# Fitting a Minibinder to an Oily, Acidic Surface

A surface that mixes oily side chains with carboxylates poses a chemical problem: burying the first is favorable, while stripping water from the second is costly. The site here is such a surface, on a carrier domain-containing protein from Actinomycetes.

Target sequence, possibly a single domain of that protein: MTEVWNVVTRAITGIRPDLGESGTVITRDAALFYATETGQPVLGLDSMEALELITVLEREFGVELAETGIRITDLRTAGDVADAMAGAL

Starting minibinder, 92 residues long: PKEKIKIAREIAEEQKKIAEERVKILLERAKEKGYSKKTFIFLLEVLLKAAFNQAAAMVSQVVNDKETIKKFKDFLKELKKKAIEAFDEMNS

In silico complex, binder last:
Amino acid sequence: MTEVWNVVTRAITGIRPDLGESGTVITRDAALFYATETGQPVLGLDSMEALELITVLEREFGVELAETGIRITDLRTAGDVADAMAGAL
Amino acid sequence: PKEKIKIAREIAEEQKKIAEERVKILLERAKEKGYSKKTFIFLLEVLLKAAFNQAAAMVSQVVNDKETIKKFKDFLKELKKKAIEAFDEMNS
């Protein structure tokens, strides 16, 4: 769990270095695209950033999320991504 | 009011071009990496969901133009269909 989370957060900051600046901590509830709750942190990934994130993580963990039955609607937050990767191992 | 709607439509038109370019990039990756159809469709859905959310946000910052947002969503539905057809042709 913790190791998976560390890989996910490093992948996000590798794609979006600005999110790693100033020591800002990416939290599990951070929305990938847009907030659905007041005060929810938002990463605001664009389409290529989202694609790169998924493909980098699939390569790092040697998994294919498409084969797990997960749907894009199940991946709302950074935590959802980490849980999906962990479940695919 | 009418000026803001014109700006919103211009934003949507530019975002359509960007989405088309990015789908082309995904198709090129699919050919290079040998993606299965299931993997291609999943990644295509990721790409288009992000594209819709960003375009809707950009339009909404200018004006609440639900018609423009709806038309953009319909455009992405057609783009998805065309992308899947292109994938199938590539892997005939």

The binder lays its second helix across the site, with further contacts from its first. All structures and effects described here are computed, not measured. Each mutant is made from the current lead, the best design so far, and compared with it.

## 1. Y35N/T39D

Bottom line on Y35N/T39D: much poorer predicted binding. In the lead, the binder's loop residue Y35 grazes target T55, and its T39, on helix 2, brushes target E64 and A66. The mutant has no reliable bound structure. An aspartate near E64 may be repelled, but that cannot be separated from the loss of the tyrosine.

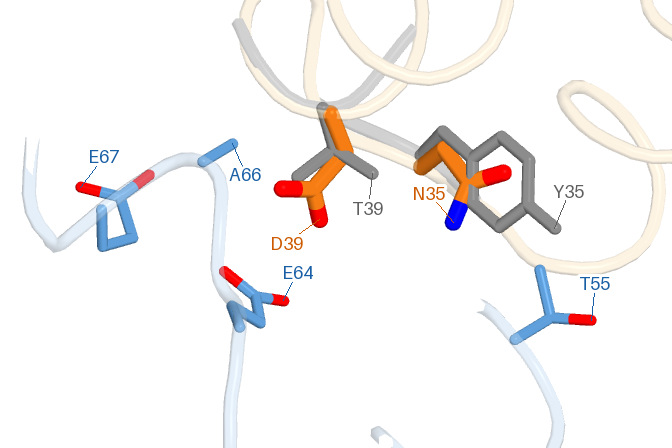
Y35N/T39D laid onto the earlier design's pose, with old side chains gray, new ones orange, and target T55, E64, A66 and E67 blue. The close-ups each come from a single predicted structure, whose polar contacts are dashed; some don't hold up in repeat predictions, and the text doesn't count them.

## 2. F42G/Q54R

The sequence containing F42G/Q54R is predicted to bind far more loosely. On helix 2, F42 rests against target L65, A66 and I70, while Q54 only skims target D46. Glycine removes the ring and tends to destabilize helices, a plausible cause, though the mutant's placement is uncertain and Q54R could contribute.

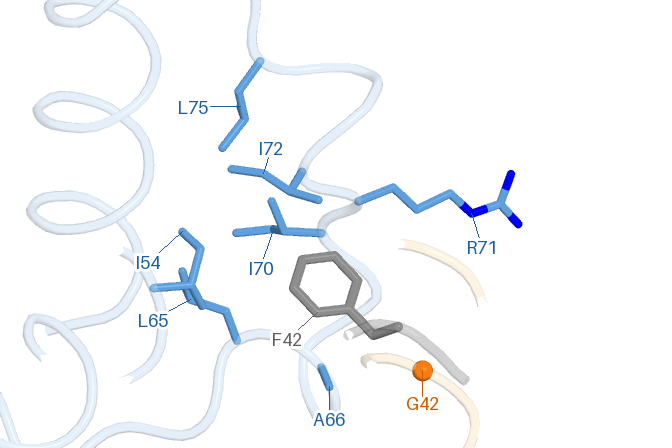
F42G among target residues including L65, A66 and I70.

## 3. F42Y

F42Y, compared with the current lead, produces looser binding in the model. Tyrosine keeps the ring that meets target L65, A66 and I70 and adds a hydroxyl. No dependable pose emerges, but this nonpolar hollow may lack the room or the hydrogen-bond partner that a hydroxyl needs.

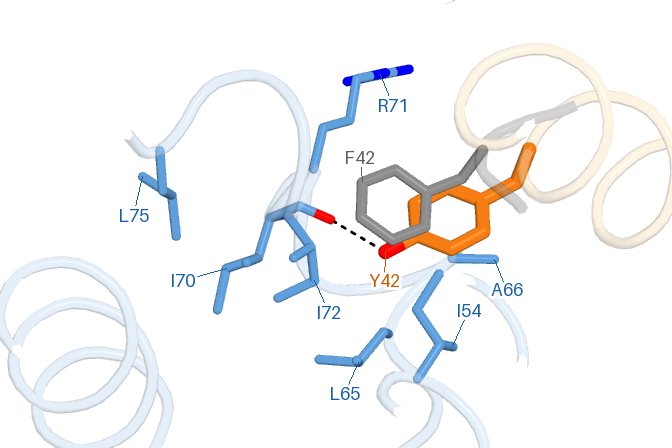
F42Y with target I54, L65, A66, I70 and their neighbors.

## 4. V63I

The binder bearing V63I is expected to stick about as well as the current lead. Neither side chain at this loop position keeps in contact with the target. Elsewhere, binder T39 gains a hydrogen bond to target E64 without evident benefit, and the replacement is dropped.

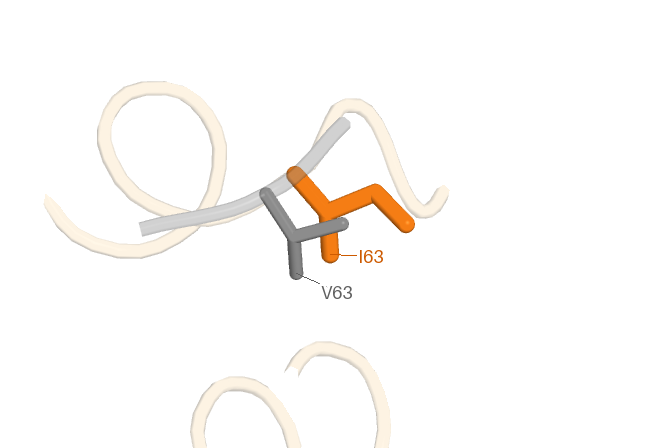
V63I, with no target residue close enough to draw.

## 5. R22K/F42A

Were the binder to take on R22K/F42A, the predicted result would be a large loss of binding. R22, on helix 1, hydrogen-bonds to target S47 and leans on M48. Lysine keeps the charge with less reach, and alanine cannot fill the space F42 occupies. Either could matter, and the mutant cannot be placed with confidence.

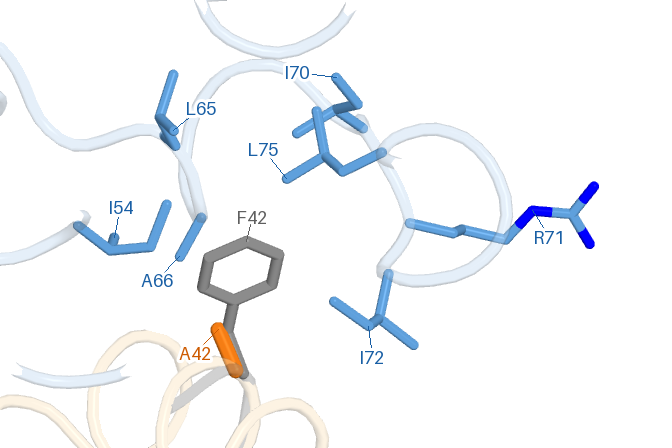
F42A laid onto the earlier design's pose, near target L65, A66 and I70.

## 6. E45P

For E45P, the bottom line is much poorer computed binding. Binder E45 hardly reaches target I72, so there is little contact to lose, yet no convincing complex forms. Proline lacks the backbone NH that a helix uses for hydrogen bonding, so it probably distorts helix 2.

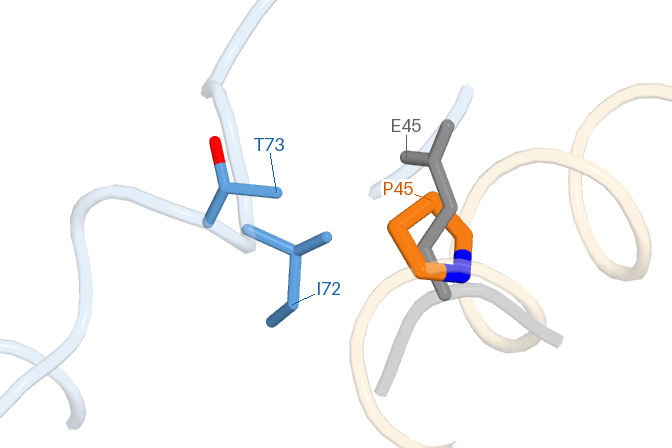
E45P beside target I72 and T73.

## 7. K24E/Q54E

The sequence containing K24E/Q54E binds with roughly unchanged predicted tightness. Binder position 24, on helix 1, has no lasting target contact before or after. The new E54 skims target D46, as glutamine does, and also S47, while binder K38 slips off target A66. The added charges seem too peripheral to matter much, and neither is kept.

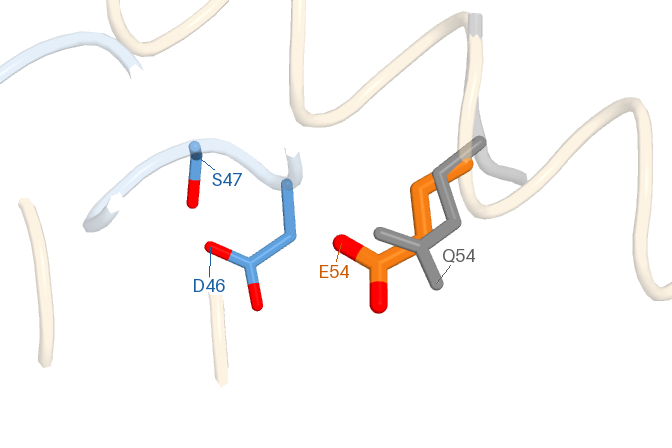
Q54E beside target D46 and S47.

## 8. K38R/L43I

Set against the current lead, K38R/L43I produces far looser modelled binding. In the lead's helix 2, K38 touches target A66 and forms a salt bridge with E67, while L43 nestles against target L51, I54 and T55. Both replacements look conservative, but arginine has a bulkier tip and isoleucine branches closer to the backbone. With no trustworthy pose, the cause stays unresolved.

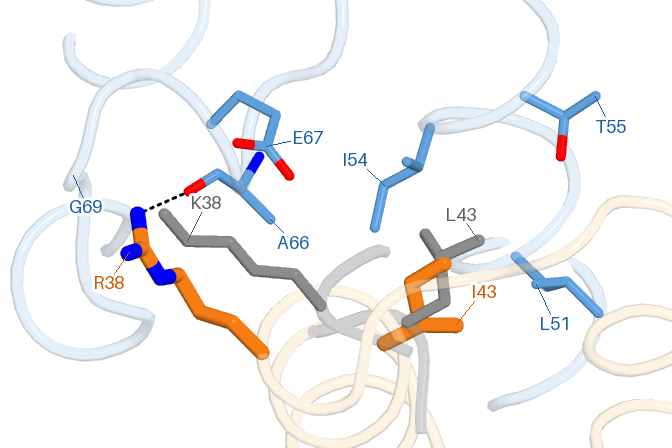
K38R/L43I with target L51, I54, T55, A66 and E67.

## 9. A51T

The binder bearing A51T is predicted to hold on about as well as the current lead. Either residue at this helix 2 position just grazes target S47. Binder K38 loses its packing with target A66, and binder L47 with target S47, apparently at little cost. The lead keeps its alanine.

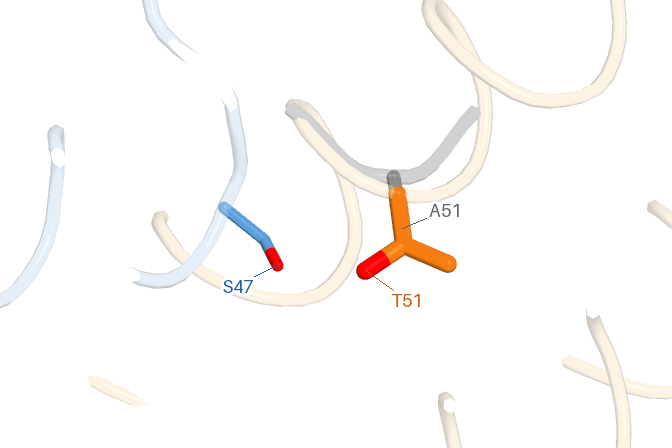
A51T next to target S47.

## 10. F42I

Were the binder to adopt F42I, a large loss of binding would be expected. Isoleucine is hydrophobic too, but the mutant finds no well-defined position. This suggests that the hollow at target L65, A66 and I70 selects for the size and flat shape of phenylalanine as well as its oiliness.

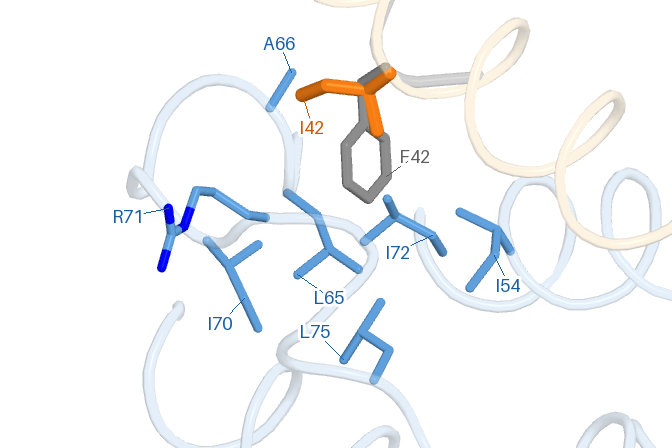
F42I laid onto the earlier design's pose, near target L65, A66, I70 and L75.

## 11. K38M/A50N

Bottom line on K38M/A50N: predicted binding is much poorer. Methionine cannot reproduce the salt bridge from binder K38 to target E67. The binder's A50, on helix 2, fits against target F33 and S47, where asparagine may be too large or polar. Both explanations are tentative, since the mutant's pose is unreliable.

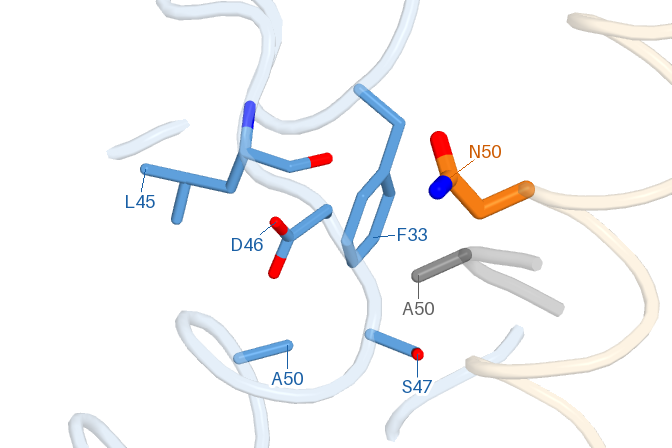
Binder A50N among target F33, L45, D46, S47 and A50.

## 12. F42Y/V46M

The sequence containing F42Y/V46M is computed to bind more loosely. Binder V46, one turn from F42, lies against target A50 and I72. The mutant's contacts are uncertain, but its setback resembles that of F42Y alone, so the longer methionine offers no apparent rescue. The starting design is still the lead.

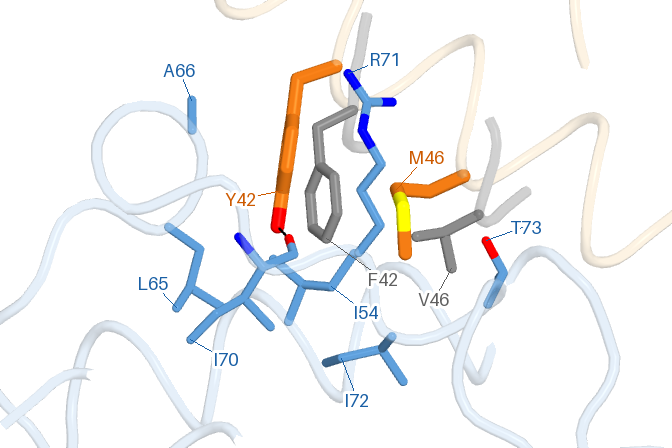
F42Y/V46M with target residues including I54, L65, I70 and I72.

## 13. T39R

T39R, compared with the current lead, produces far tighter predicted binding. Where threonine merely brushes target E64 and A66, arginine forms salt bridges with target E58 and E64 and lies along E64. Its long, positively charged side chain appears well matched to this acidic patch. Farther along the helix, binder E45 now packs against target I72, and binder V46 against target I54. This mutant becomes the lead.

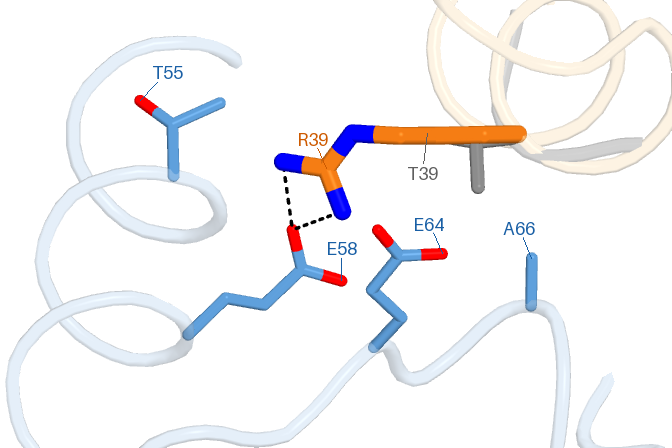
T39R with target T55, E58, E64 and A66.

## 14. R22L/K38R

The binder bearing R22L/K38R is predicted to stick far worse than the current lead. In that lead, R22 forms a salt bridge with target D46, hydrogen-bonds to S47 and touches M48. Leucine retains only the M48 contact. The new R38 stays against target A66 and hydrogen-bonds to its backbone, but gives up the bridge to E67.

Binder R39 also loses its bridge to target E64, and binder V46 leaves target I54. New contacts fail to compensate: binder F42 reaches target L75, and binder L47 and A51 make backbone hydrogen bonds to target S47. Lost charge pairing is a likely cause, though neither replacement can be singled out.

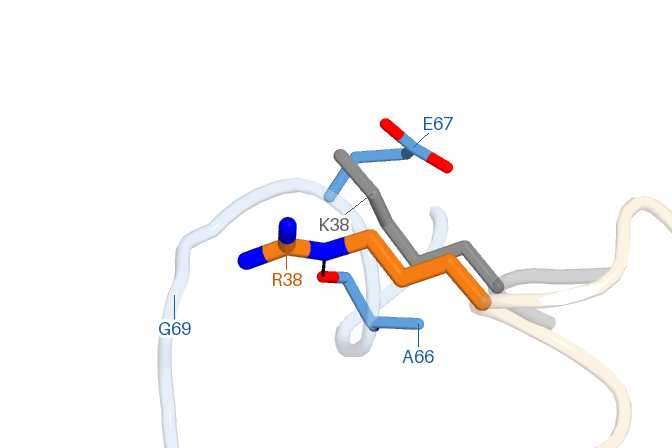
K38R with target A66, E67 and G69.

## 15. V63I

Were the lead, now carrying R39, to take on V63I, predicted binding would hardly change. The loop residue again makes no sustained target contact, so its extra carbon presumably has nothing to add at the interface. Valine stays.

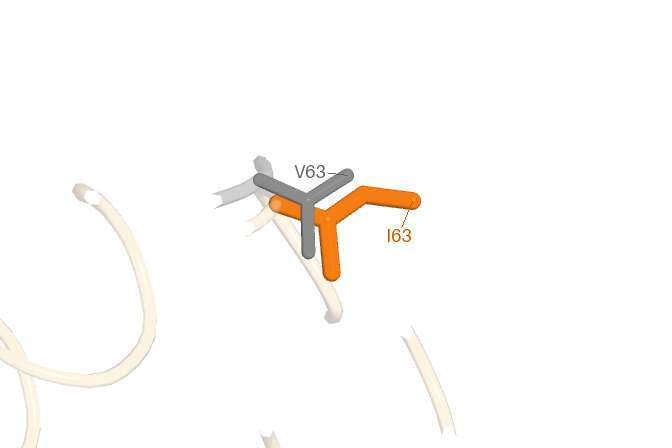
V63I, with no target residue within drawing range.

## 16. N53K/S60N

Bottom line on N53K/S60N: greatly improved predicted binding. Both positions lie on helix 2. N53 contacts target F33 and Y34, whereas K53 rests on F33 alone, and binder Q54 and A57 now meet Y34. Binder F42 also picks up target L75, while binder V46 loses target I54.

Lysine's hydrocarbon stem suits an aromatic neighbor and may let the helix settle differently against Y34. Binder position 60 has no persistent target contact in either form, which makes N53K the likelier contributor, but neither is tested alone. Both are carried into the new lead.

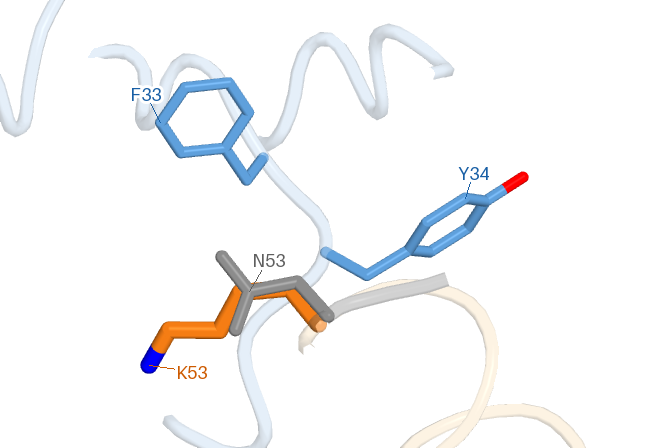
N53K beside target F33 and Y34.

## 17. K66E

The sequence containing K66E is expected to bind with about the same tightness. Binder position 66 is on helix 3, and neither residue engages the target steadily. That probably explains why a charge reversal is tolerated despite the acidic site. The lead is unchanged.

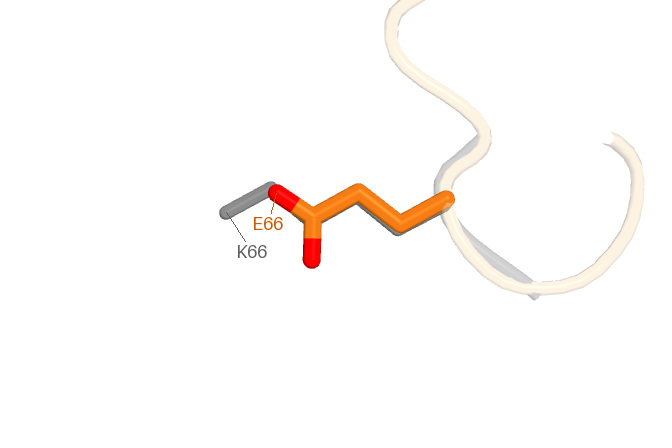
K66E, with no target residue near enough to show.

## 18. K53W

Relative to the current lead, K53W produces looser computed binding. Tryptophan touches target Y34 as well as F33, but binder Q54 loses its own contact with Y34. The rigid indole may crowd an arrangement that flexible lysine allows, so lysine stays.

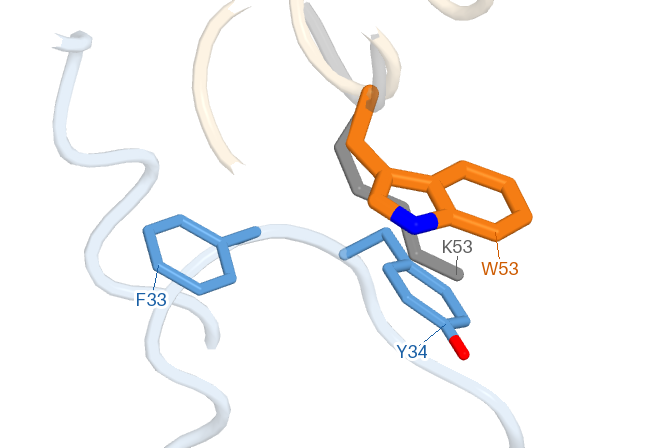
K53W beside target F33 and Y34.

## What this target wants

The best design overall is mutant 16, which carries T39R/N53K/S60N. It is predicted to bind far better than the start, with a confidently modelled interface.

Final sequence: PKEKIKIAREIAEEQKKIAEERVKILLERAKEKGYSKKRFIFLLEVLLKAAFKQAAAMVNQVVNDKETIKKFKDFLKELKKKAIEAFDEMNS

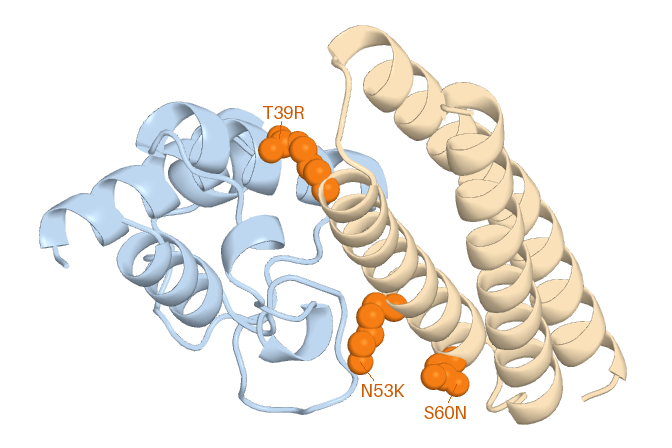
The whole final complex, with the target pale blue, the binder pale orange, and side chains that differ from the start as orange spheres.

The predictions favor an unbroken helix 2 with a closely fitted nonpolar face. Binder position 42 prefers phenylalanine, set against target L65, A66, I70 and L75, and both tyrosine and isoleucine fall short. Binder L43, V46, L47 and the small A50 complete that face, though none is varied alone.

Around this core, the predictions favor long, positive side chains that reach target carboxylates. The clearest case is binder R39, paired with target E58 and E64. Binder R22, R29 and K38 pair with target D46, E52 and E67, respectively. At the aromatic end of the site, the favored arrangement puts binder K49 and K53 on target F33, and binder Q54 and A57 on target Y34, with the gain from K53 seen only alongside N60.

The predictions argue against proline within the contact helix, tryptophan at binder position 53 and combinations that break the salt bridges. An acid at binder position 39 is also suspect. The replacements tried at binder positions 24, 63 and 66, away from the interface, offer no predicted gain.